# Fitting an antibody Fv to chromosome 15 open reading frame 40

The target was the chromosome 15 open reading frame 40 protein: MPKKAGAASKGKNQSKEPERVPLPLGPVAVDAKGCVTIAIHAKPGSKQSAVTDLTSEAVNIAIAAPPTEGEANTELCRYLSKVLELRKSDVVLDKGGKSREKVVKLLASTTPEEILEKLKKEAEKE

The starting Fv, with its heavy (HC) and light (LC) chains each numbered sequentially, was: VH: QVQLVQSGAEVKKPGASVKVSCKASGYTFDDFGLNWMRQAPGQGLEWMGWIITDVGKGTYADKFQGRVTFTLDTSISTAYMELSRLRSDDTAVYYCARFAEPGYLPFLYWGQGTLVTVSS VL: DVVMTQSPLSLPVTLGQPASISCRSSQSLVLSNGNTYLHWYLQKPGQSPQLLIYLVSNRASGVPDRFSGSGSGTDFTLKISRVEAEDVGVYYCMQAFSLPHTFGQGTKLEIK

All structures and changes in binding described here were predicted by computation, not measured.

## Round 1: HC F99→Q

HC F99, in CDR-H3, lay against target K33 and G34. Replacing it with glutamine was predicted to be damaging, and the starting Fv remained the working design. The variant could not be placed reliably on the target. A flexible polar amide was probably a poor substitute for a flat ring against this stretch of chain.

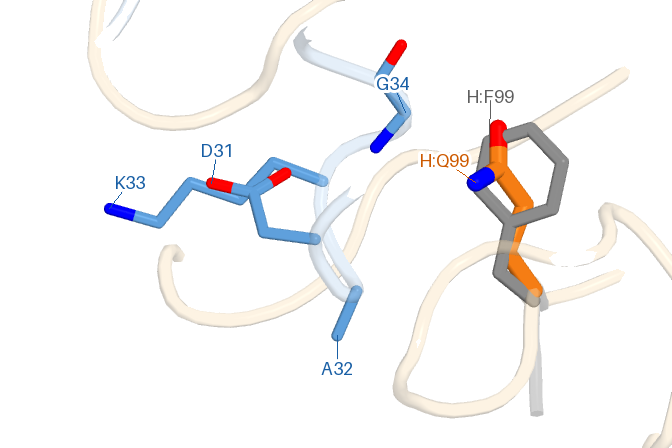
HC F99→Q overlaid on the earlier design's pose near target D31 to G34, with the old side chain gray, the new one orange and target residues blue. The close-ups each come from a single predicted structure, whose polar contacts are dashed; some don't hold up in repeat predictions, and the text doesn't count them.

## Round 2: HC E101→P

HC E101, also in CDR-H3, had no consistent partner on the target. Proline was expected to enhance affinity and entered the working design. It only grazed target E19, but the binding pose shifted. Stiffening the loop, or removing a negative charge near an acidic target segment, may have mattered more than direct contact.

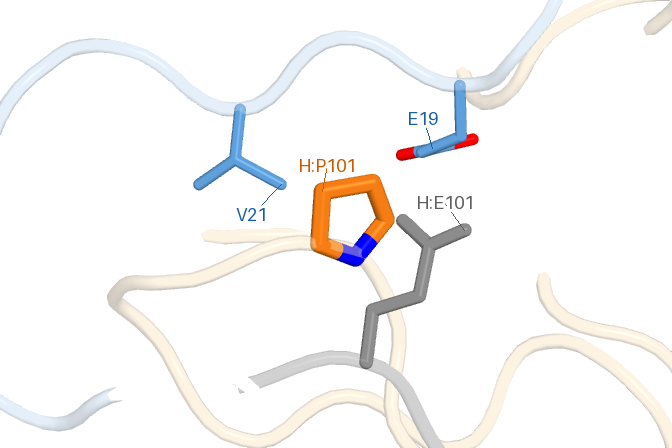
HC E101→P with target E19 and V21.

## Round 3: HC F32→T and HC P102→A

HC F32 in CDR-H1 rested on target A32, while HC P102 in CDR-H3 covered target D31 and A32. Changing them to threonine and alanine was predicted to be severely deleterious, and both were restored. No dependable complex emerged. The smaller side chains probably left target A32 poorly enclosed, though the effect of each could not be separated.

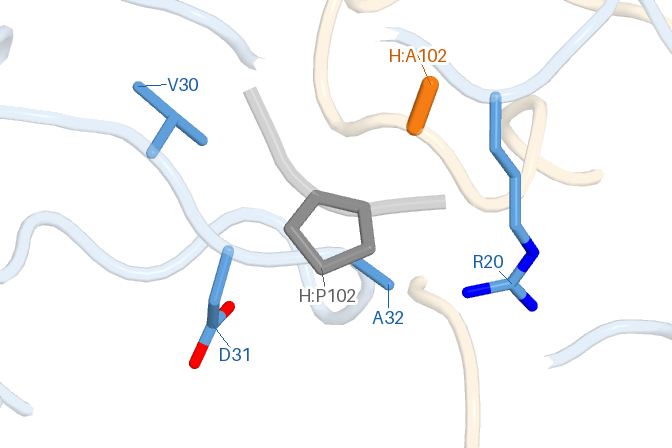
HC P102→A with target R20, V30, D31 and A32.

## Round 4: HC P101→R and LC N35→K

HC P101 brushed target E19, and LC N35 in CDR-L1 brushed target P24. Substituting arginine and lysine was expected to reduce affinity, so the pair was dropped. The arginine made glancing contact with target V21 and A32, the lysine lay against L23 and L25, and LC N33 also gained contact with target L25. Added positive charge or the loss of proline's rigidity may have outweighed this extra packing.

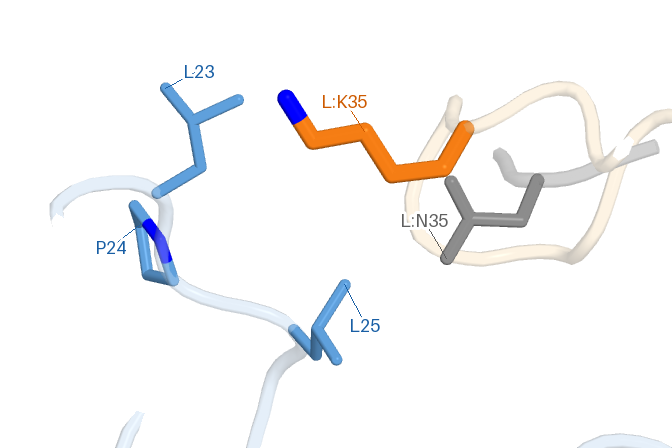
LC N35→K with target L23, P24 and L25.

## Round 5: HC K57→A and LC Y37→R

HC K57 in CDR-H2 formed a salt bridge with target D90, and lay against target L107 while hydrogen-bonding to its backbone. LC Y37 in CDR-L1 just reached target P112. The double change was predicted to be highly damaging and was discarded. Its binding geometry was uncertain. Alanine could not supply lysine's polar bonds, and arginine may have brought charge to a nonpolar surface; either could have been responsible.

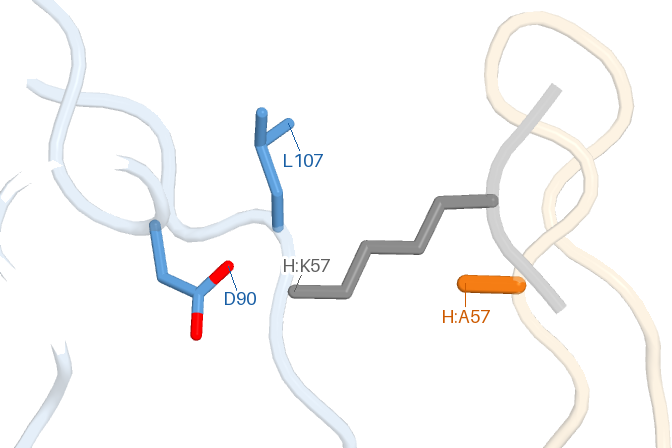
HC K57→A with target D90 and L107.

## Round 6: HC D30→T

HC D30 in CDR-H1 made marginal contact with target K33. Threonine was predicted to be roughly neutral, and the working design kept aspartate. The light contact persisted, although HC P102 lost its packing against target A32. The charge at this peripheral position seemed to contribute little.

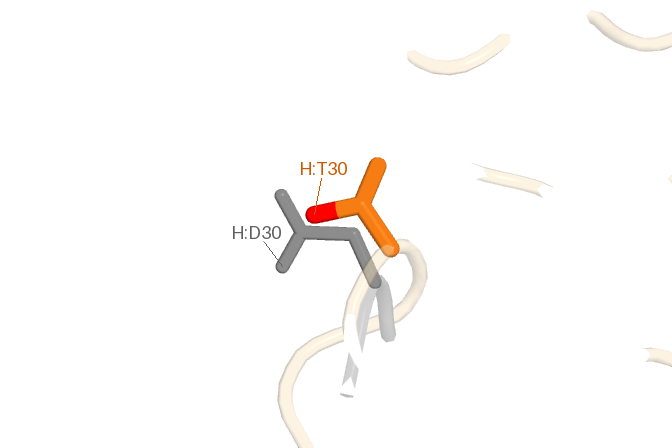
HC D30→T, with no target residue close enough to be drawn.

## Round 7: HC G33→D

HC G33 in CDR-H1 shared a backbone-to-backbone hydrogen bond with target A32. Aspartate was expected to reduce affinity sharply, and glycine stayed. The modelling gave no trustworthy arrangement for the variant. Such a bond draws the main chains close together, which probably left no room for a side chain, especially a charged one.

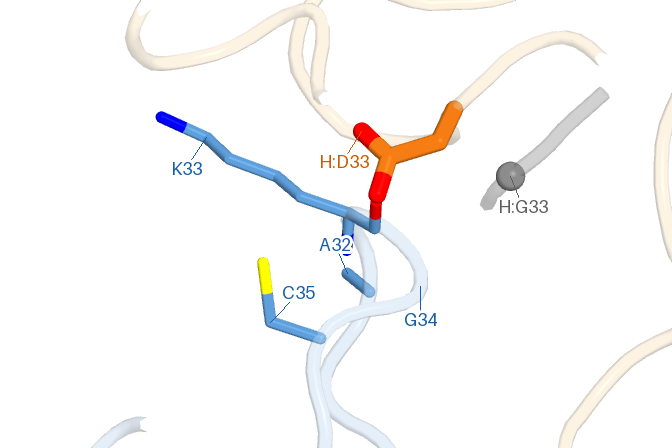
HC G33→D with target A32, K33, G34 and C35.

## Round 8: HC D54→Y

HC D54 in CDR-H2 sat against target K33 and formed salt bridges with it and with target K105. Tyrosine was predicted to be strongly deleterious and was not retained. Its contacts could not be established, but a bulky neutral ring presumably failed to balance the lysines' charge and may have crowded them.

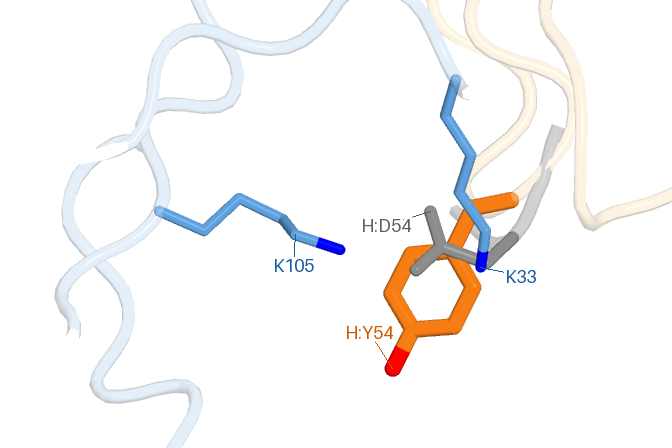
HC D54→Y with target K33 and K105.

## Round 9: HC I52→Y

HC I52 in CDR-H2 nestled against target C35 and L107. A change to tyrosine was expected to reduce affinity greatly, so isoleucine remained. The variant had no well-defined position on the target. This nonpolar patch apparently suited a compact aliphatic group better than a long ring with a polar tip.

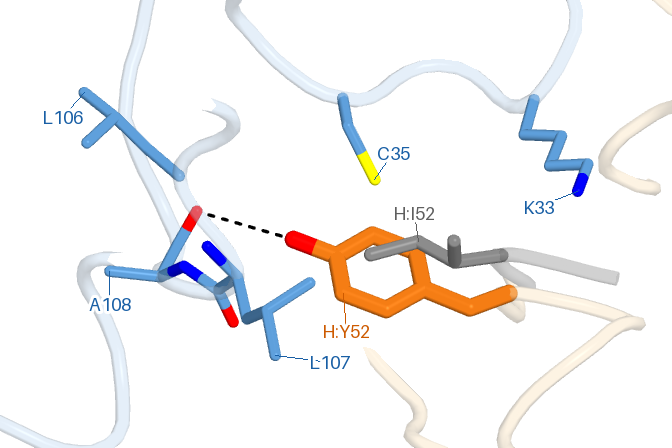
HC I52→Y with target K33, C35 and L106 to A108.

## Round 10: HC K57→Q and LC S61→D

HC K57 engaged target D90 and L107, while LC S61 in CDR-L2 skimmed target K16, E17 and E19. Together, glutamine and aspartate were predicted to be damaging, and neither was kept. Glutamine preserved the hydrogen bond to target L107 but lost the packing and the salt bridge. Aspartate lightly touched target P18 and E19, and LC L99 came away from target T111. The missing ion pair was a plausible cause, as was placing an acid near target glutamates.

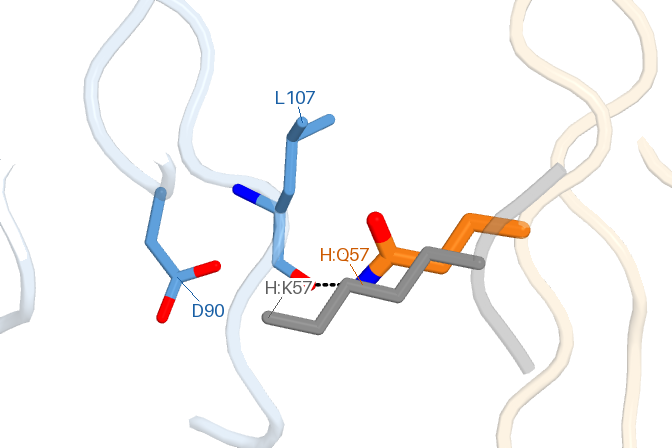
HC K57→Q with target D90 and L107.

## Round 11: LC H101→V

LC H101 in CDR-L3 made no persistent contact with the target. Valine was predicted to be deleterious, and histidine was restored. Valine found no partner either, and LC L99 lost its packing against target T111. Direct contacts did not explain the result; the histidine may have supported the shape of its loop.

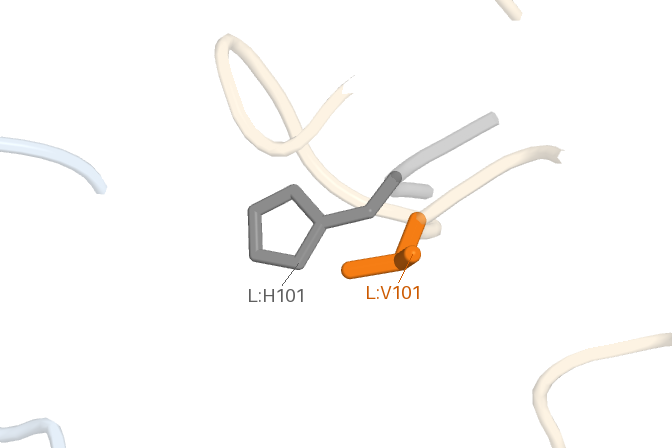
LC H101→V, with no target residue near enough to appear.

## Round 12: LC Y37→W

LC Y37 lay only just within reach of target P112. Tryptophan was predicted to be advantageous and joined HC P101 in the working design. Its indole pressed against target V30 and P112, while LC N33 gained packing against target L25, and LC L55 against target P22. The larger ring probably filled a nonpolar space that tyrosine had left partly open.

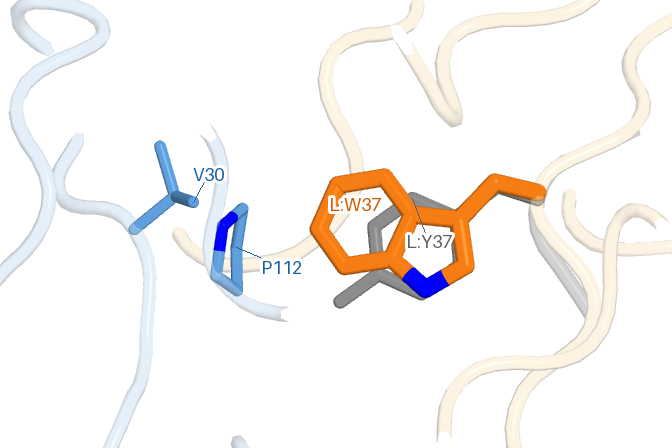
LC Y37→W with target V30 and P112.

## Round 13: HC D31→P

HC D31 in CDR-H1 touched target A32 and K33 only lightly. Proline was predicted to be very damaging and was set aside. No reliable bound structure was obtained. Losing such slight contacts seemed an insufficient explanation; proline may instead have distorted the backbone that presented HC F32 and G33 to the target.

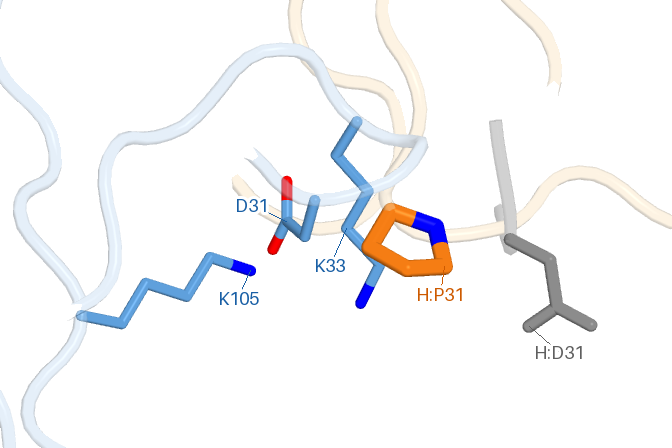
HC D31→P overlaid on the earlier design's pose, with target D31, K33 and K105.

## Round 14: HC L105→R and LC N35→E

HC L105 in CDR-H3 rested against target V30, and LC N35 by now lay against target L25. Arginine and glutamate were jointly predicted to be beneficial, and both were carried forward.

Arginine kept the contact with target V30 and hydrogen-bonded to the backbone of target G34 and T110. Glutamate formed a salt bridge with target R20, and packed against target L23 while hydrogen-bonding to its backbone. The pose shifted, bringing HC W50 against target S109, HC V55 against target L107, and HC R98 into a salt bridge with target E17. In exchange, LC L31 and L55 lost their packing against target P112 and P22, respectively, and LC N33 lost its hydrogen bond to target L25. The new polar bonds probably outweighed these losses, but neither change could be credited alone.

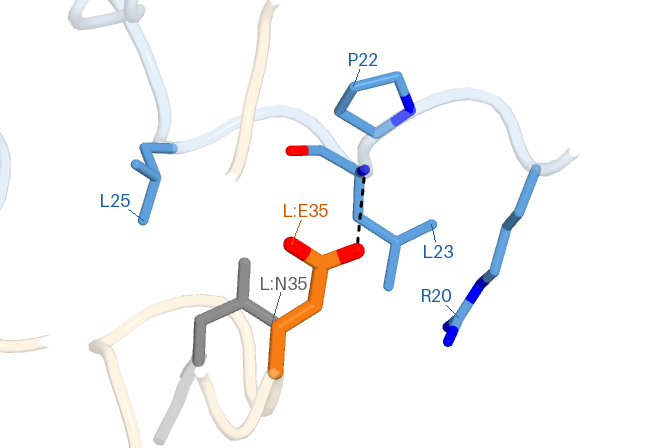
LC N35→E with target R20, P22, L23 and L25.

## Round 15: LC S98→W

LC S98 in CDR-L3 grazed target T111. Tryptophan was expected to reduce affinity, and serine was retained. Despite its size, the ring made no closer contact. LC F97 gained packing against target T111, but HC W50 and T59 lost theirs against target S109, as did HC P101 against target P18. The added bulk may have nudged the heavy chain out of position.

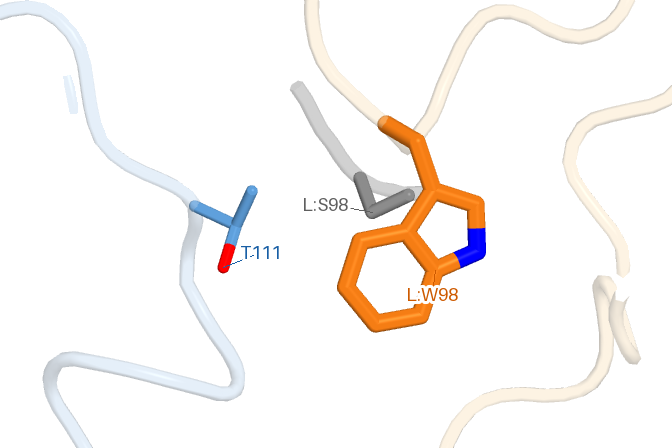
LC S98→W with target T111.

## The final design and the target's preferences

The best design came from round 14 and carried HC E101→P, HC L105→R, LC N35→E and LC Y37→W. Together these changes were predicted to be highly advantageous relative to the start, and the interface was modelled with confidence.

Its sequence was: VH: QVQLVQSGAEVKKPGASVKVSCKASGYTFDDFGLNWMRQAPGQGLEWMGWIITDVGKGTYADKFQGRVTFTLDTSISTAYMELSRLRSDDTAVYYCARFAPPGYRPFLYWGQGTLVTVSS VL: DVVMTQSPLSLPVTLGQPASISCRSSQSLVLSNGETWLHWYLQKPGQSPQLLIYLVSNRASGVPDRFSGSGSGTDFTLKISRVEAEDVGVYYCMQAFSLPHTFGQGTKLEIK

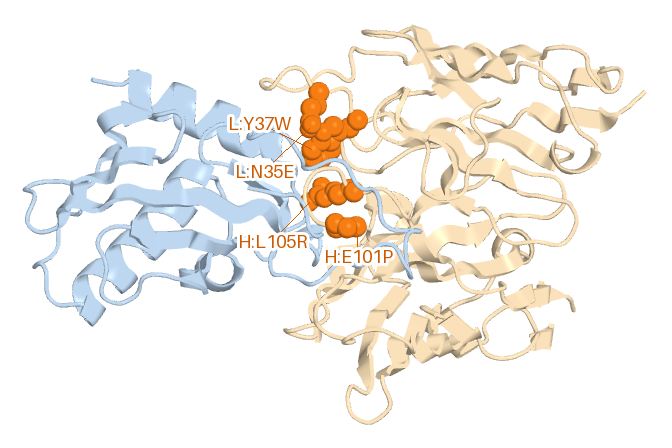
The final complex, with the target pale blue, the binder pale orange and side chains that differ from the start as orange spheres.

The predictions favored a close fit around target V30 to C35. This involved rings at HC 32, 50 and 99, proline at HC 102, a compact hydrophobe at HC 52, and backbone hydrogen bonds from the glycines at HC 33 and 103. Around that core they favored complementary charges: aspartate at HC 54 for target K33 and K105 and, on the evidence of paired changes, lysine at HC 57 for target D90.

The predicted gains came from proline at HC 101, a large aromatic at LC 37 facing target V30 and P112, and the combination of arginine at HC 105, reaching the target backbone, with glutamate at LC 35, facing target R20. The predictions disfavored weakening the core packing, placing aspartate at HC 33 or proline at HC 31, adding bulky rings at HC 52, HC 54 or LC 98, and exchanging LC H101 for valine, even though that histidine had no steady contact with the target.